# Side-chain substitutions in a minibinder against a DUF3037 domain-containing protein

Target sequence: MPARCSFDYAIVRVVPRVEREEFVNAGVILFCLAQDFLAARVELDRERVRALFPGVDLPLVEEHLAALSRVAAGGEGSGPIGGLSLRERFHWLVAPRSTVIQVGPVHSGVCEVPAQALEKLLDRMVRTAPDPRR

Starting minibinder: REFPEEEIVRRVRFKDKKGNDVEIAARKVKLKGKEYLEIYVKAVSKRGYEAYANAVVMDEKQFLEAVESLKNGRPFKSADGIPIMFNFDDQ

The site on the DUF3037 domain-containing protein included a charged stretch from Arg17 to Arg20, a helical face bearing Leu60 and His64, a largely nonpolar patch around Pro80, Ile81 and Trp92, and a loop from Pro96 to Val100. The 91-residue binder met it with strands and loops. All structures and binding effects described here were predicted by computation, not measured.

## Methionine 85 to tryptophan

Changing methionine 85 to tryptophan raised predicted affinity over the starting design. In a binder loop, methionine had packed against the target's Leu60 and Val100. Tryptophan kept these contacts and a backbone hydrogen bond to Val100, while also reaching Val61 and His64. Its broad ring probably covered this mostly nonpolar surface better, although neighboring binder residues lost some packing. The mutant became the best design so far.

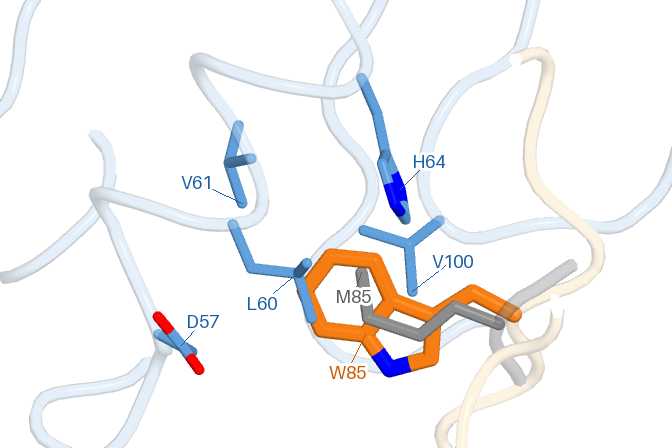
Methionine 85 (gray) to tryptophan (orange), with target residues Asp57, Leu60, Val61, His64 and Val100 in blue. In every panel, a dashed line is a polar contact in that particular model; the text counts only contacts that most of the models share.

## Asparagine 72 to glutamine

Replacing asparagine 72 with glutamine left predicted affinity essentially unchanged. Neither amide, on the binder's first helix, made steady contact with the target. Like every neutral substitution described here, it was not carried forward.

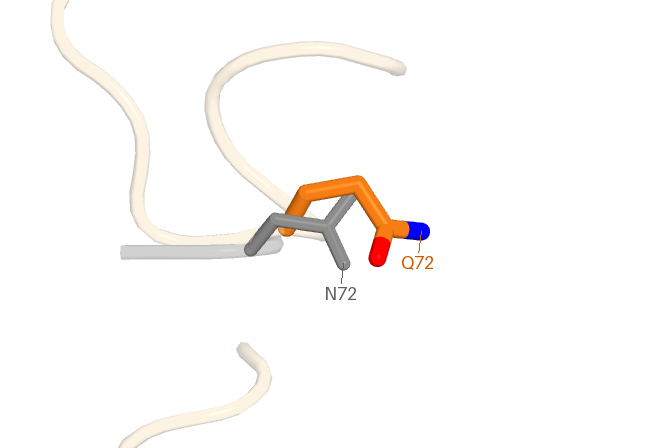
Asparagine 72 to glutamine, with no target residue near enough to draw.

## Glutamate 38 to aspartate

The predicted effect of glutamate 38 to aspartate was neutral. Shortening this strand 3 side chain preserved its charge and removed only a glancing contact with the target's Trp92. Elsewhere, a hydrogen bond to target Glu19 appeared and one to Val18 disappeared.

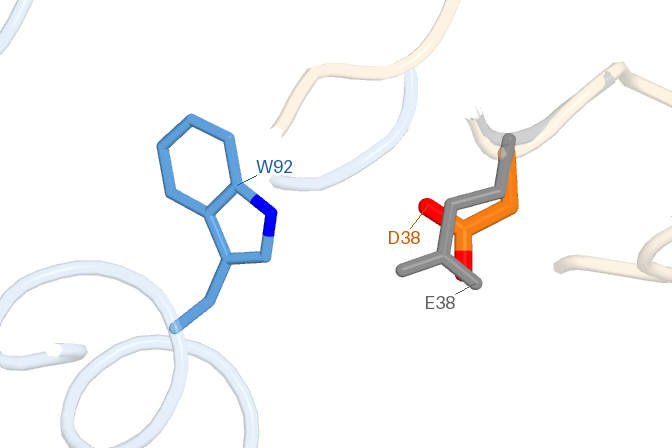
Glutamate 38 to aspartate, beside target Trp92.

## Isoleucine 84 to asparagine

Isoleucine 84 to asparagine had a negative predicted effect and was discarded. Isoleucine had only grazed the target's Thr99, and asparagine made no steady contact, so direct contacts explained little. Isoleucine favors strands more than asparagine does and may have supported the binder's strand 6.

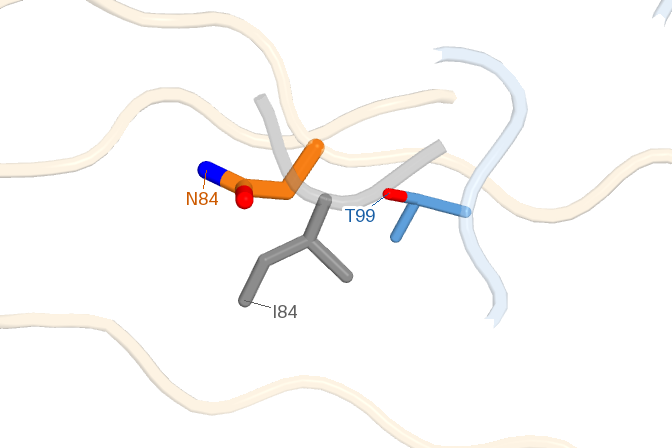
Isoleucine 84 to asparagine, near target Thr99.

## Valine 56 to phenylalanine

Predicted affinity held steady when valine 56 became phenylalanine. From strand 4, both side chains lay against the target's Pro80, Ile81 and Trp92. The patch accommodated the ring, but the extra bulk found no new partners.

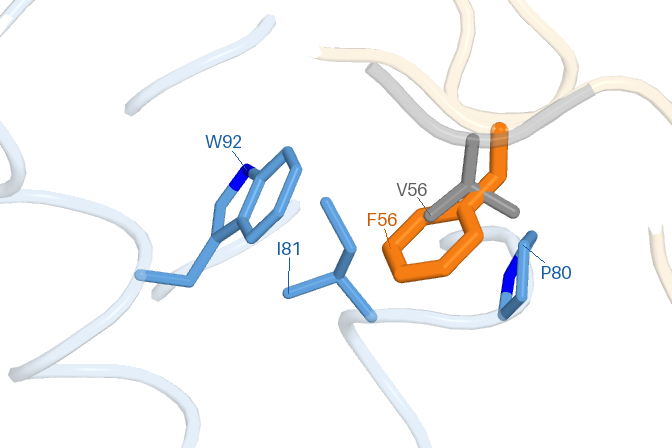
Valine 56 to phenylalanine, with target Pro80, Ile81 and Trp92.

## Alanine 55 to isoleucine

With alanine 55 changed to isoleucine, predicted affinity was much lower, and the mutant was dropped. Both residues merely brushed the target's Trp92, while the binder's adjacent Val56 lost its packing on target Ile81. The contacts hardly accounted for so large a penalty; the branched side chain may have crowded the binder's own structure around strand 4.

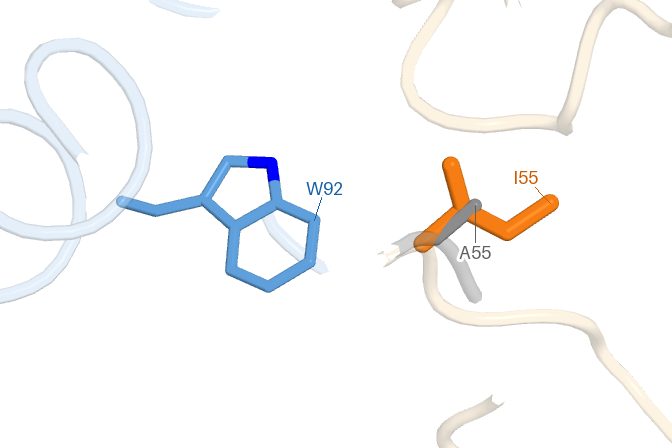
Alanine 55 to isoleucine, near target Trp92.

## Isoleucine 82 to leucine

Exchanging isoleucine 82 for leucine made no appreciable difference to predicted affinity. On strand 6, leucine retained packing against the target's Leu68 and Val71 and added Ala67 and Trp92. Either isomer appeared to suit this nonpolar surface.

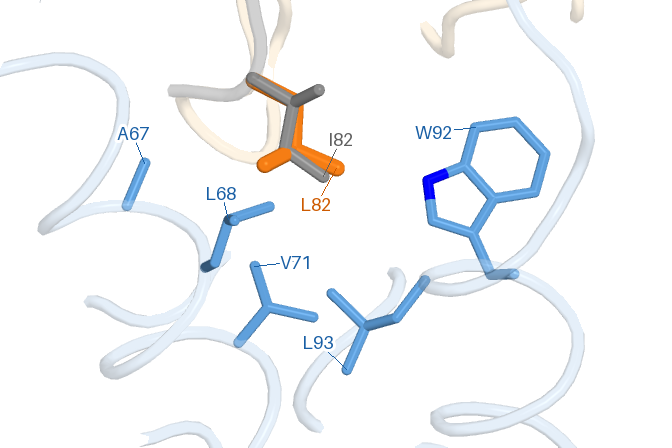
Isoleucine 82 to leucine, among target Ala67, Leu68, Val71, Trp92 and Leu93.

## Tyrosine 52 to serine

Tyrosine 52 to serine had a neutral predicted effect. Packing against the target's Pro96, Arg97 and Ser98 vanished with the ring, but this strand 4 position kept its main-chain pairing with Ser98 and gained further hydrogen bonding there. The backbone probably mattered more than the ring.

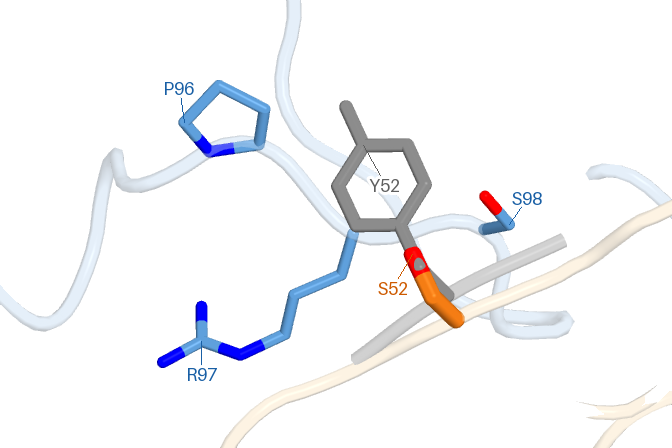
Tyrosine 52 to serine, alongside target Pro96, Arg97 and Ser98.

## Leucine 31 to tyrosine

The leucine 31 to tyrosine mutant matched the best design so far in predicted affinity. Leucine, on strand 2, had rested on the target's Leu84. Tyrosine also reached Pro80 and Ile81, but the binder's Lys32 lost its contact with Leu84, possibly offsetting the gain.

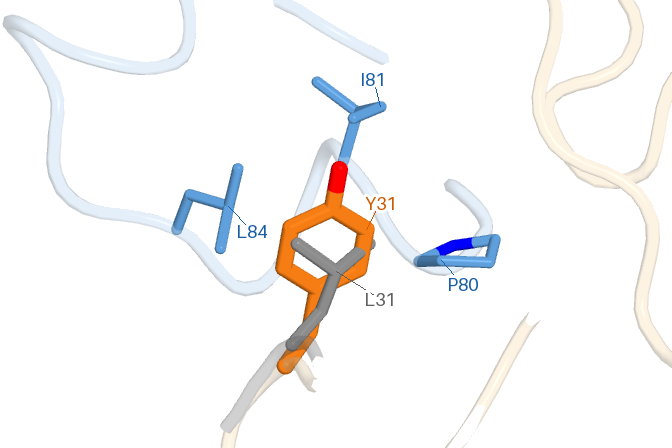
Leucine 31 to tyrosine, with target Pro80, Ile81 and Leu84.

## Alanine 53 to serine

Changing alanine 53 to serine left predicted affinity about where it was. This strand 4 position had skimmed the target's Thr99, and the added hydroxyl brought only a faint contact with Arg97. Next door, the binder's Asn54 gained a hydrogen bond to that arginine, without evident benefit.

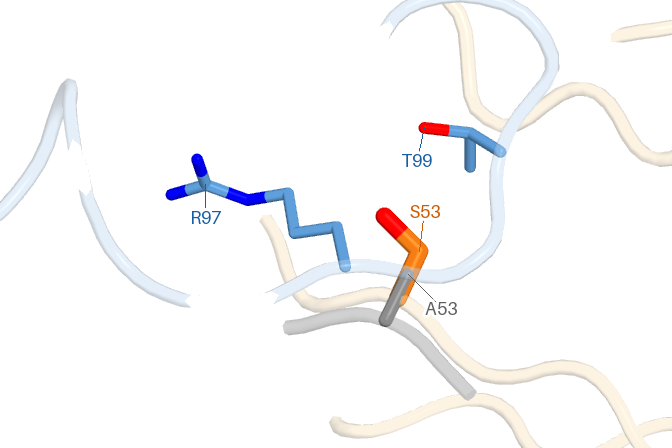
Alanine 53 to serine, near target Arg97 and Thr99.

## Leucine 31 to arginine

Leucine 31 to arginine lowered predicted affinity and was rejected. Arginine still packed on the target's Leu84. The binder's Lys32 lost that contact, but it had also done so in the neutral tyrosine mutant. A likelier cause was the charge, since a guanidinium group is costly to shield from water beside a nonpolar patch.

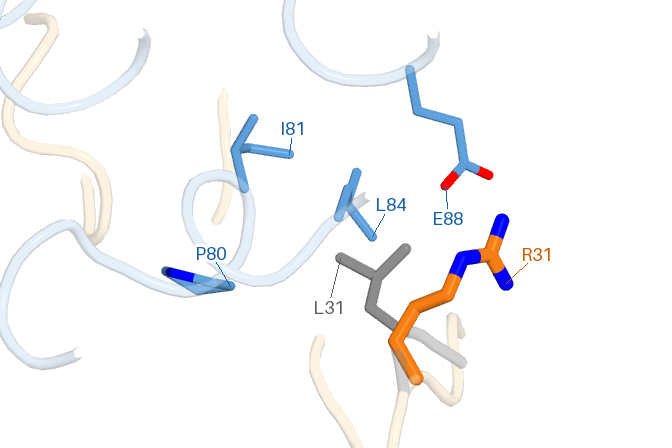
Leucine 31 to arginine, with target Pro80, Ile81, Leu84 and Glu88.

## Aspartate 80 to tyrosine

The predicted effect was negative for aspartate 80 to tyrosine, so aspartate stayed. In its binder loop, aspartate had packed against the target's Ile81. Tyrosine made only loose contacts with Val71 and the stretch from Ser78 to Ile81, suggesting that the ring could not settle where the short polar side chain had fitted.

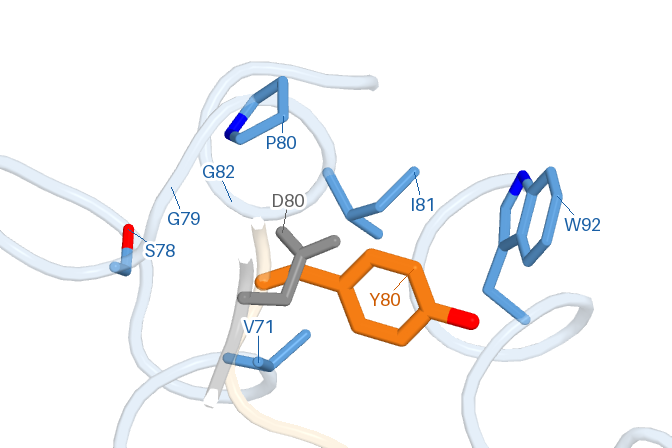
Aspartate 80 to tyrosine, with target Val71, Ser78 through Gly82, and Trp92.

## Aspartate 89 to lysine

Predicted affinity fell when aspartate 89 was changed to lysine, and the substitution was not kept. From the binder's terminal loop, aspartate had formed salt bridges with the target's Arg17 and Arg20, despite lying near the like-charged Glu19. Lysine retained a backbone hydrogen bond to Glu19 and packed on Arg17, but lost the salt bridges. Pairing with the arginines apparently outweighed any repulsion from the glutamate.

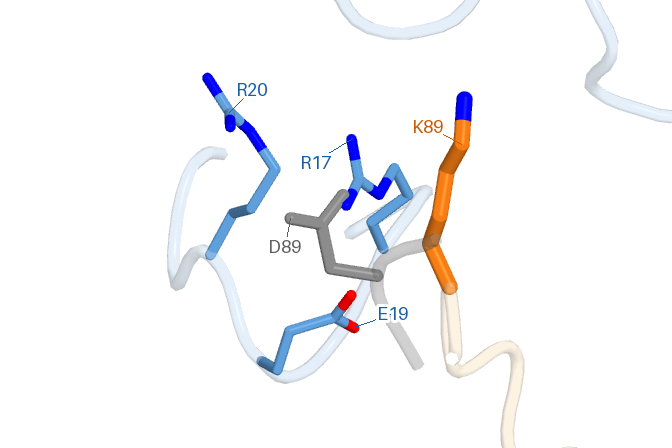
Aspartate 89 to lysine, facing target Arg17, Glu19 and Arg20.

## Alanine 53 to threonine

Alanine 53 to threonine had a positive predicted effect. A marginal contact with the target's Thr99 became steady packing. Since serine had been neutral, threonine's extra methyl group, or its preference for strands, was a likelier cause than the hydroxyl. Other contacts shifted too: the binder's Ile82 gained packing on target His64 and Trp92, while its Trp85 lost the backbone bond to Val100. This mutant, carrying Trp85 and Thr53, became the best design so far.

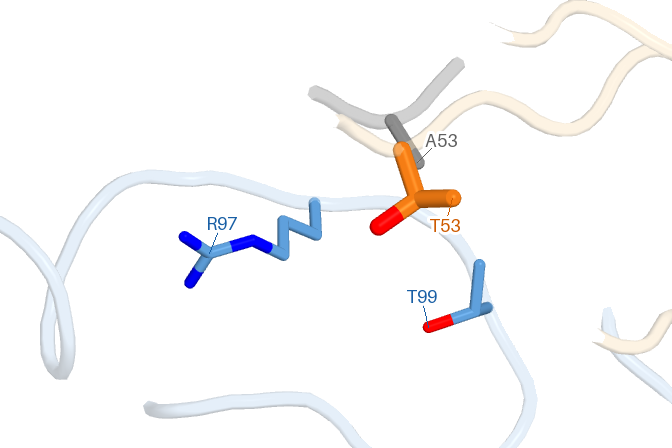
Alanine 53 to threonine, near target Arg97 and Thr99.

## Alanine 51 to valine

Against that design, alanine 51 to valine gave similar predicted affinity. Valine, on strand 4, firmed up light contacts with the target's Val18 and Ser98 and reached Thr99. The binder's Asn87, however, lost its backbone bond to Val18, which may have canceled the gain.

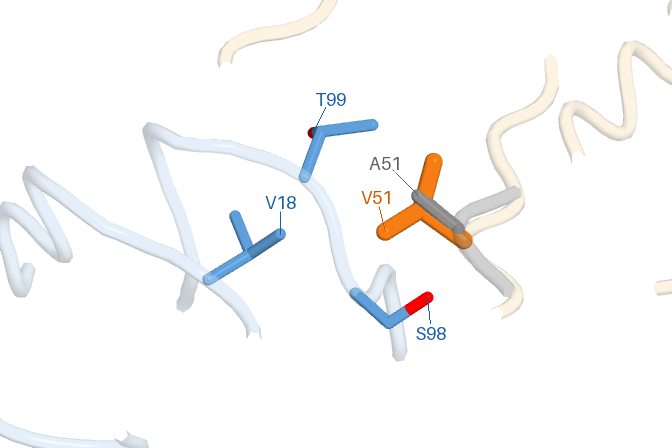
Alanine 51 to valine, with target Val18, Ser98 and Thr99.

## Tyrosine 52 to serine, alongside Thr53

Tyrosine 52 to serine again had a neutral predicted effect. Packing on the target's Arg97 and Ser98 was lost while the backbone hydrogen bonding to Ser98 persisted, reinforcing the inference that the ring was dispensable.

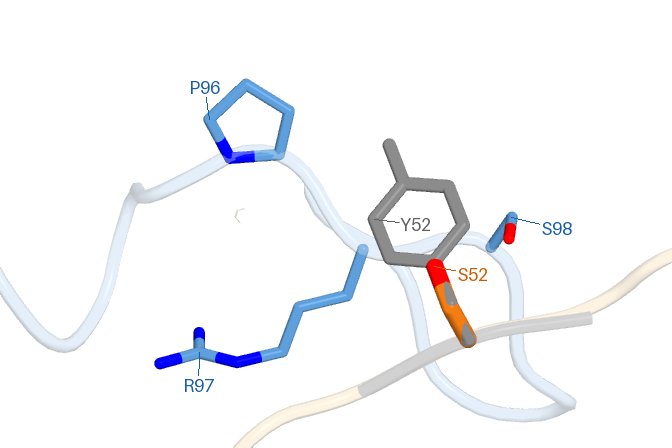
Tyrosine 52 to serine, with target Pro96, Arg97 and Ser98.

## Proline 75 to alanine

Replacing proline 75 with alanine scarcely altered predicted affinity. Both residues packed against the target's Leu60, so this binder loop seemed not to need proline's rigidity to hold the contact.

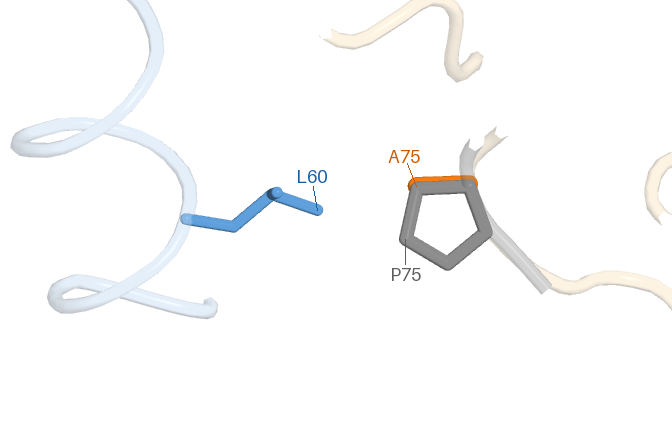
Proline 75 to alanine, beside target Leu60.

## Valine 44 to threonine

For valine 44 to threonine, the predicted effect was negligible. These similarly shaped residues both suit a strand, and neither made steady target contact from strand 3.

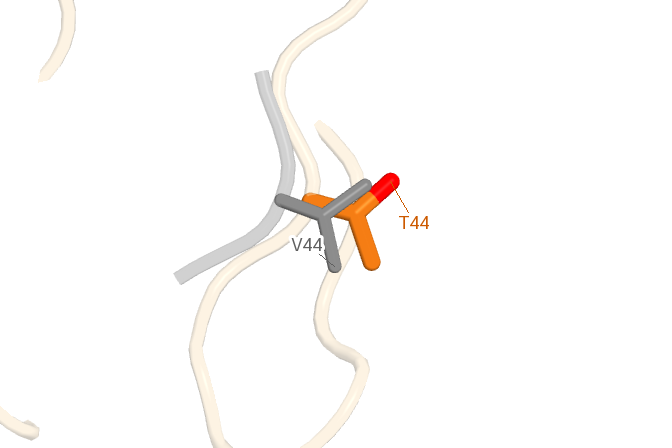
Valine 44 to threonine, with no target residue close enough to show.

## Glutamate 50 to methionine

Glutamate 50 to methionine also left predicted affinity level. On strand 4, glutamate had brushed the target's Val18 and Ser98, and methionine brushed only Ser98. The position was probably too peripheral for the lost charge to matter.

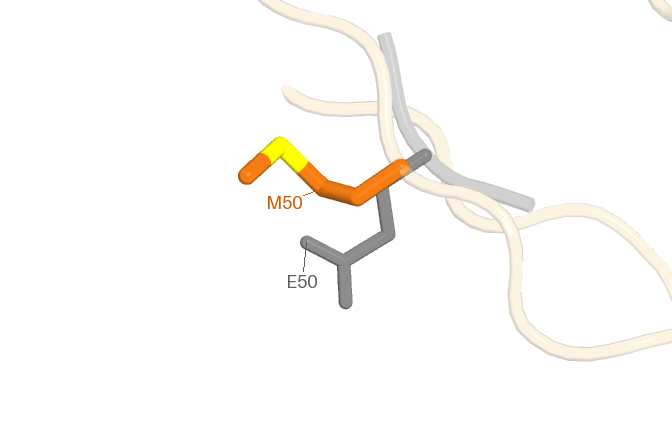
Glutamate 50 to methionine, with no target residue within drawing range.

## What the target wants from a binder

The best design overall combined methionine 85 to tryptophan with alanine 53 to threonine. Its predicted affinity was much higher than that of the starting design, and its interface was modeled with confidence.

Final sequence: REFPEEEIVRRVRFKDKKGNDVEIAARKVKLKGKEYLEIYVKAVSKRGYEAYTNAVVMDEKQFLEAVESLKNGRPFKSADGIPIWFNFDDQ

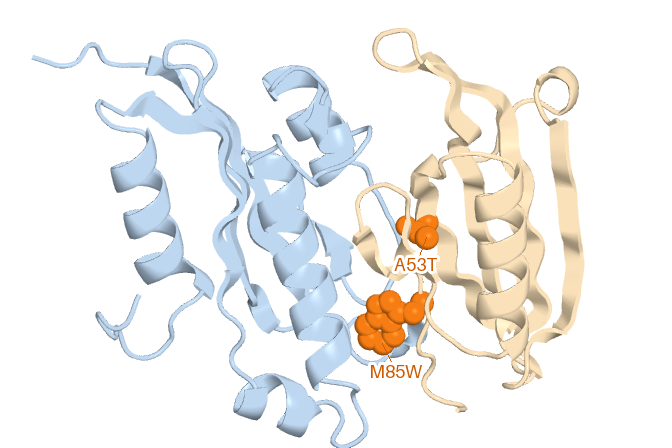
The final complex, with the target in pale blue, the binder in pale orange and the substituted side chains as orange spheres.

The predictions favored a large aromatic side chain at binder position 85, covering the target's Leu60, Val61 and Val100 and, in the final model, hydrogen bonding to His64. They favored threonine at 53 against target Thr99, and an acid at 89 between target Arg17 and Arg20. Uncharged, hydrophobic side chains suited binder positions 31, 56 and 82, where more bulk or wider contact brought no predicted gain. Binder position 52 appeared to serve mainly through backbone pairing with target Ser98.

The predictions disfavored a positive charge at binder position 31 or 89, tyrosine in place of the compact Asp80, and asparagine in place of Ile84. Above all, they favored keeping position 55 small, a reminder that a residue with little target contact can still matter greatly.